# Reading mutations in a minibinder against trigger factor

The target is the FKBP-type PPIase domain of trigger factor from Roseiflexus sp.: GDQLTVQIETFVDGEPLNPRAEGEDIPQSTLVLDPERIVPGLYEALVGVSPNTMVDVTVRMSDDHENERVRGRDVRFVVNVLDVQERLLP

The starting design is a 94-residue minibinder: QRFFEFDPEFERELEELLRDRDLMRRFRRYLEEREEVEIELFGITFRFRARGSAERIIRSIIGYNLLILDPPPGLPSPRDYRRALRRFLDRAEQ

Predicted structure:
Amino acid sequence: GDQLTVQIETFVDGEPLNPRAEGEDIPQSTLVLDPERIVPGLYEALVGVSPNTMVDVTVRMSDDHENERVRGRDVRFVVNVLDVQERLLP
Amino acid sequence: QRFFEFDPEFERELEELLRDRDLMRRFRRYLEEREEVEIELFGITFRFRARGSAERIIRSIIGYNLLILDPPPGLPSPRDYRRALRRFLDRAEQ
């Protein structure tokens, strides 16, 4: 699958799960789109996306999720897609 | 408010990671030597400016990692994160 460079913000009930300090940049993340490893709702929202695209998707987390703040709840992912690269596998 | 609240058993196991003095010393050193930090765990790379204690940073990374991942047969345990962090630091120190 493709490799994406993104900035991801996450919210539950309109509140960010990891609030940033004033003026702090949203950290960049690199992730490989693998349908076997990425939360399906997020995966589906990012498949085929172009660079410089904002994606806003809400995913219901499992009822047995390890993170009690999100267990069984809707998590909103606001994703700024900065780059898309085809991943070369050996 | 805490960054992430974990299930009590997960939290207990996470405390074992945090009490691994050798691993946490290596992680603190890795953070202190860099203005921008890049960490890869379970195929997800985070790039950021380190703010706060190493303990808070690793909890935040694990929290975000767990939100994105849905691998079979299930989400990584703290023991899995301990092993992954060790492997990452081994590579970074070469």

The site combines a strand edge, a hydrophobic patch and several loops. The binder's second strand pairs with target Q28 to T30. Its third helix sets L67 and I68 against target I8, T10, L17, L42 and V70, while its N-terminal loop follows target E66 to R69. All structures and effects described here come from computational prediction, not measurement. Each mutant is compared with the reference, the best design so far.

## F10Y

What does a hydroxyl add to binder F10, in the first helix? The modelled interface is about as good as before, and the reference stays. Phenylalanine rests against target E66, whereas tyrosine only grazes it, which suggests that this contact contributes little.

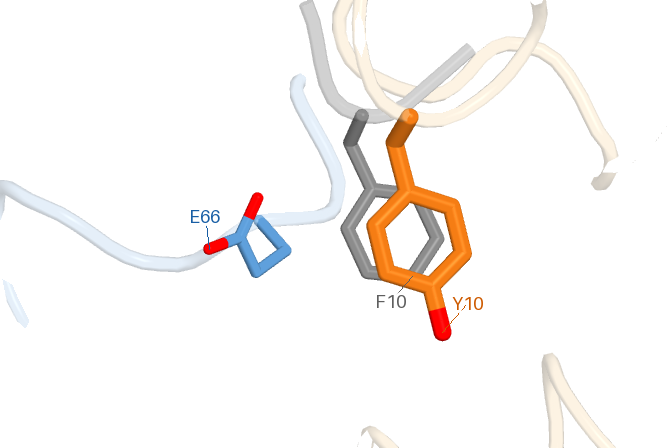
F10Y beside target E66, with the old side chain gray, the new one orange and the target blue. Each close-up shows one of several predicted models, with close polar atoms joined by dashes; a bond that most other predictions lack is treated as absent in the text.

## Y64N/L69W

Can the binder give up a ring at 64 and take one on at 69? This mutant is predicted to bind worse. Y64, in the third helix, lies against target N18 and hydrogen-bonds to it, while loop residue L69 brushes target R37 and V39. The mutant cannot be placed reliably, so either lost packing or added bulk could be responsible.

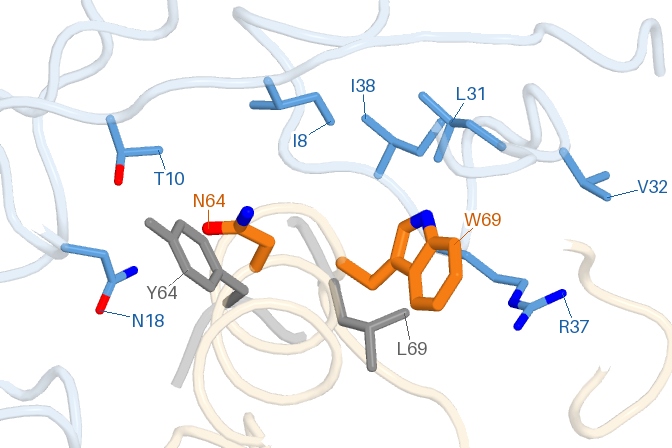
Y64N/L69W with target I8, N18, L31 and R37.

## G43N/L69F

How do two larger loop residues, N43 and F69, fare? The modelled interface deteriorates, leaving no trustworthy arrangement of the complex. In the reference, G43 skims target T30 to V32, and L69 is similarly peripheral. Light contact need not mean spare room, although the two effects cannot be separated.

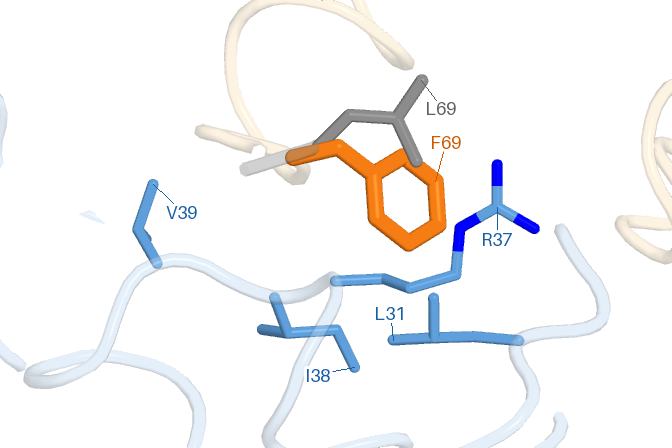
L69F near target L31, R37, I38 and V39.

## L67H

Can histidine stand in for L67 in the binder's third helix? The mutation is predicted to be harmful, and the binder's placement becomes uncertain. Leucine nestles among target T10, L17 and V70. That largely nonpolar surface probably offers a polar ring little compensation for leaving water.

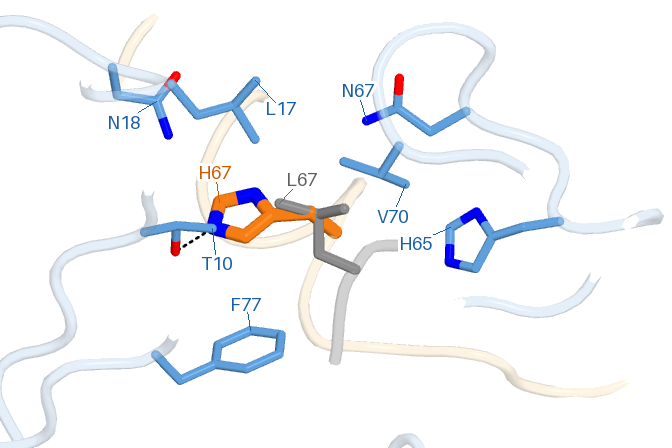
L67H among target residues including T10, L17 and V70.

## L67M/D70L

What about nonpolar methionine at 67, together with leucine at 70? Predicted binding is worse, with no dependable pose. Loop residue D70 touches target V39 and shares a backbone hydrogen bond with target R37. Leucine could make that same bond but may shape the loop differently, and methionine may fit the hydrophobic patch less snugly.

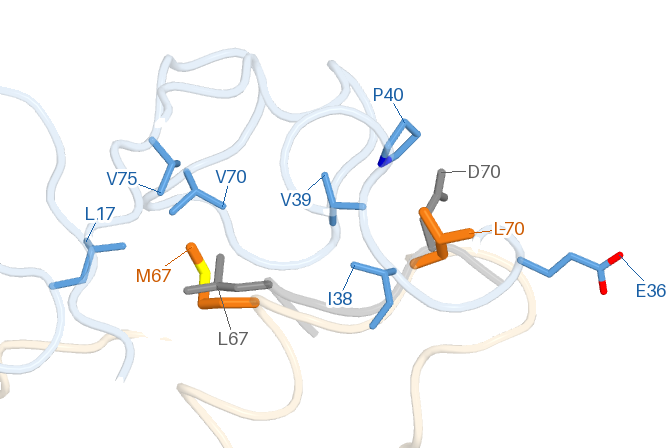
L67M/D70L with target L17, V39, P40 and V70.

## F4G

What happens when F4, in the binder's N-terminal loop, becomes glycine? The mutation is predicted to be harmless, though it brings no gain and is not kept. Packing against target L17 dwindles to faint contact with L17 and R69, and binder D7 loses its salt bridge to target R71. Even a large side chain at the interface can apparently be dispensable.

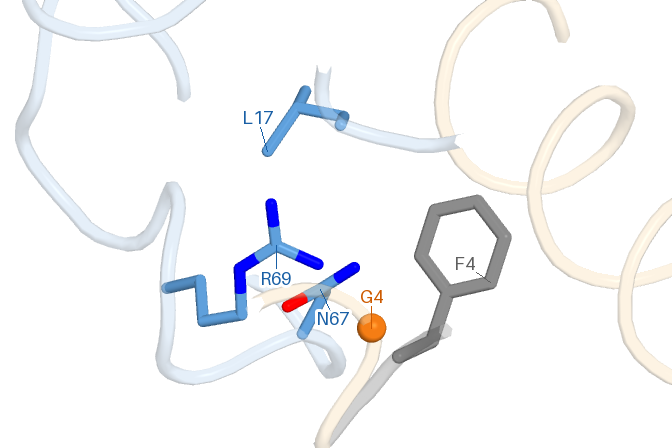
F4G beside target L17, N67 and R69.

## F46Q/F48M

How does the second strand respond when F46 becomes glutamine and F48 methionine? The modelled interface improves greatly, making this mutant the reference. Where F46 simply leans on target S29, Q46 hydrogen-bonds to it, a sensible match for a small polar residue. M48 preserves the packing against target P27.

Elsewhere, binder R49 gains a salt bridge with target D25, and binder Y64 moves its hydrogen bond from target N18 to the backbone of I8. The strand seems to settle better, and the credit belongs to the pair.

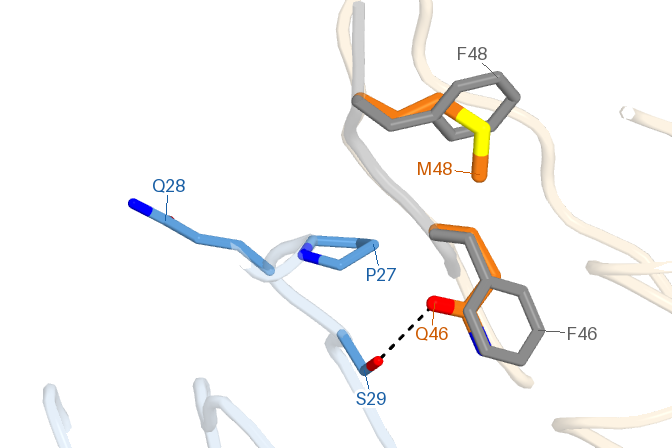
F46Q/F48M along target P27, Q28 and S29.

## M48L/Y64V

Do branched aliphatic residues, L48 and V64, suit this reference? The mutant is predicted to bind worse. L48 hardly reaches target P27, which methionine covers. V64 loses tyrosine's packing and hydrogen bond at target I8 and merely brushes N18. Both replacements probably lack reach, however hydrophobic they are.

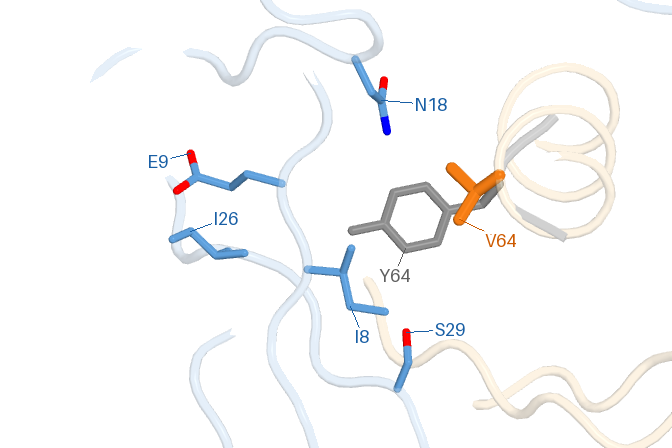
Y64V near target I8, N18 and I26.

## E5R/M48Q

What follows from reversing the charge at binder position 5 while putting glutamine at 48? Together they are predicted to be harmful. R5 removes a like-charge pairing with target E68 and keeps the backbone hydrogen bond to it, and Q48 still meets target P27.

These local contacts do not explain the decline. An amide may be a poorer partner for proline's nonpolar ring, and binder Y64 also loses its hydrogen bond to target I8.

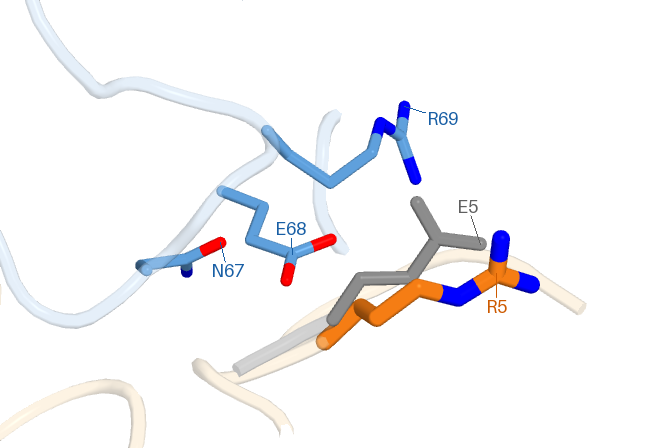
E5R beside target N67, E68 and R69.

## E5P/F42I

How do the binder's loops take proline at 5 and isoleucine at 42? This mutant is predicted to bind better and becomes the reference. P5 keeps the packing against target R69 but, having no amide hydrogen, gives up the backbone bond to E68. I42 loses the hydrogen bond between the F42 backbone and target R37.

Meanwhile, binder Q46 gains packing against target S29, and binder Y64 against target N18 and P27. Proline may help by stiffening the loop and removing a negative charge near target E68.

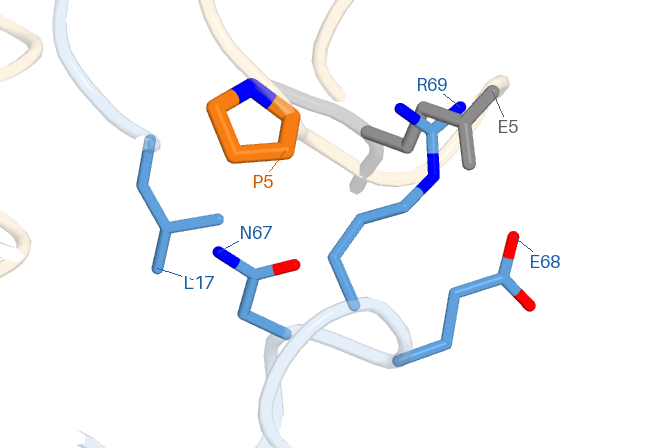
E5P with target L17, N67, E68 and R69.

## Y64T

Is threonine, which also carries a hydroxyl, a substitute for binder Y64? The modelled interface deteriorates. Tyrosine spans target N18, I26 and P27, whereas threonine scarcely touches N18. This single mutation points to the ring's reach and broad surface, consistent with the earlier pairs containing Y64N and Y64V.

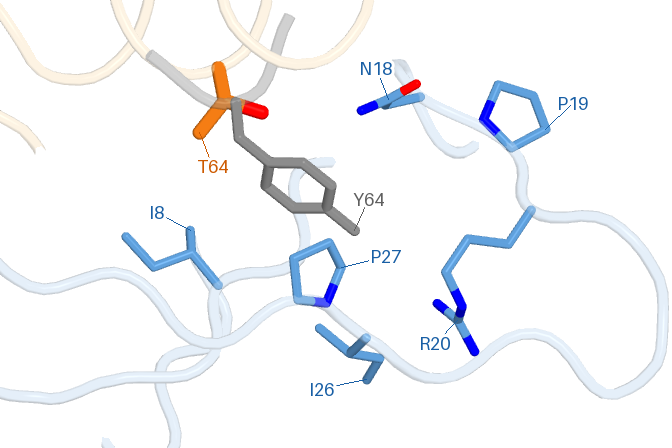
Y64T facing target N18, I26 and P27.

## Q1W/I68S

What comes of tryptophan at the N-terminus and serine at 68? Predicted binding is far worse, and no reliable complex emerges. Q1 has no lasting target contact, but I68 packs against target I8 and I38 while its backbone bonds to V39. Losing this hydrophobic anchor is the likelier cause, though it is not tested alone.

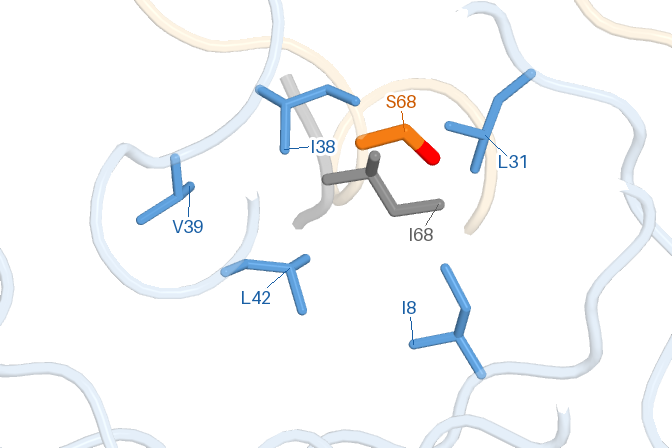
I68S among target I8, L31, I38, V39 and L42.

## I42F

Does it matter if binder position 42 returns to phenylalanine? The reversal is predicted to be helpful and is carried forward. I42 makes no stable contact, whereas F42 restores the backbone hydrogen bond to target R37, perhaps because the ring positions its loop. The new reference differs from the F46Q/F48M mutant only by E5P, so proline accounts for the gain between them.

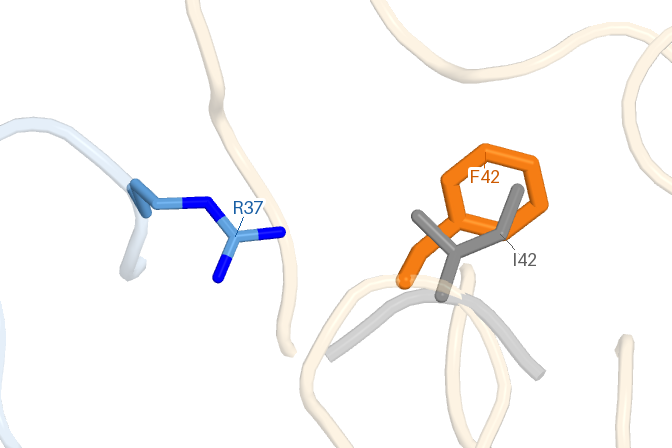
I42F beside target R37.

## R47A/L69Y

How does trimming strand residue R47 to alanine combine with tyrosine at 69? The modelled interface deteriorates sharply. Y69 gains packing against target L31, R37 and I38, but A47 loses the backbone pairing with target Q28, and binder M48 comes away from target P27. A loosened strand may outweigh the new contacts, though the larger residue at 69 could itself displace the binder.

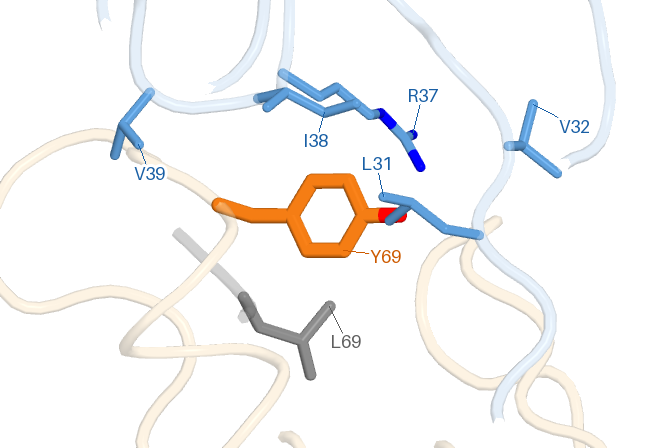
L69Y with target L31, R37 and I38.

## P72N/P73A

Can asparagine and alanine replace the loop prolines at 72 and 73? The mutant is predicted to bind worse. P72 only skims target E36, and P73 target E66; afterwards N72 has no steady partner and A73 grazes E36. Binder P71 also loses its packing against target R37, so the prolines may matter mainly for the loop's shape.

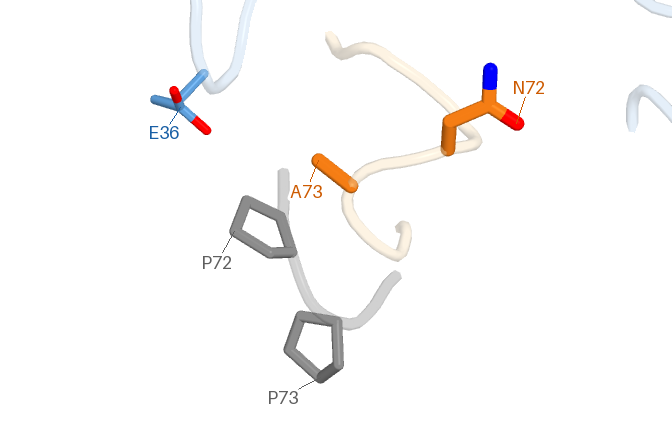
P72N/P73A near target E36, with the old binder laid onto the new pose.

## G43Q/P73N

What do amide side chains at loop positions 43 and 73 bring? They are predicted to be very harmful, leaving the binding pose unresolved. G43 lightly touches target T30, L31 and R37, and P73 is just as marginal. Glycine and proline have unusual backbone preferences, so altered geometry in either loop is a plausible cause.

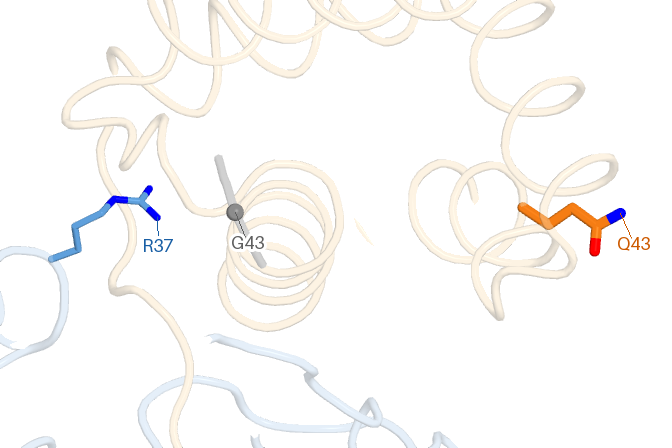
G43Q near target R37, with the mutant laid onto the earlier design's pose.

## E5P/F46Q/F48M and what the target wants

The best design carries E5P/F46Q/F48M and is predicted to bind far better than the start: QRFFPFDPEFERELEELLRDRDLMRRFRRYLEEREEVEIELFGITQRMRARGSAERIIRSIIGYNLLILDPPPGLPSPRDYRRALRRFLDRAEQ

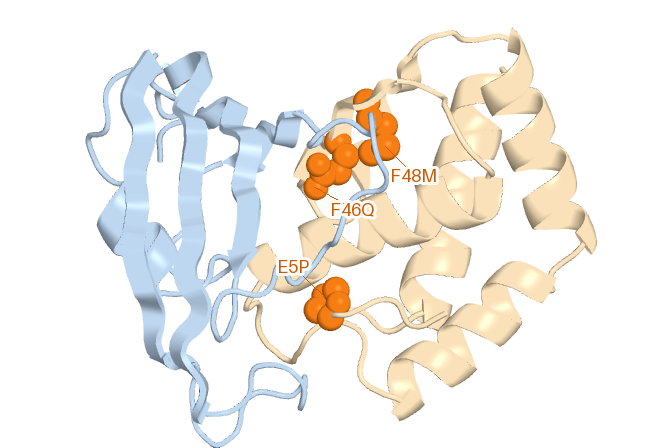
The final complex, with the target pale blue, the binder pale orange and side chains that differ from the start as orange spheres.

The predictions favor a third helix with nonpolar L67 and I68 against target I8, T10, L17 and I38, and an aromatic Y64 reaching target N18 and P27. Alongside it, they favor a strand paired through binder T45 and R47, with polar Q46 facing target S29 and flexible, nonpolar M48 on target P27. In the binder's loops, they favor P5 and F42, along with keeping G43, D70, P72 and P73, while positions 4 and 10 appear more tolerant.

They disfavor histidine at 67 and short side chains at 64. On the less certain evidence of paired mutations, they also disfavor serine at 68, leucine or glutamine at 48, alanine at 47 and aromatic residues at 69.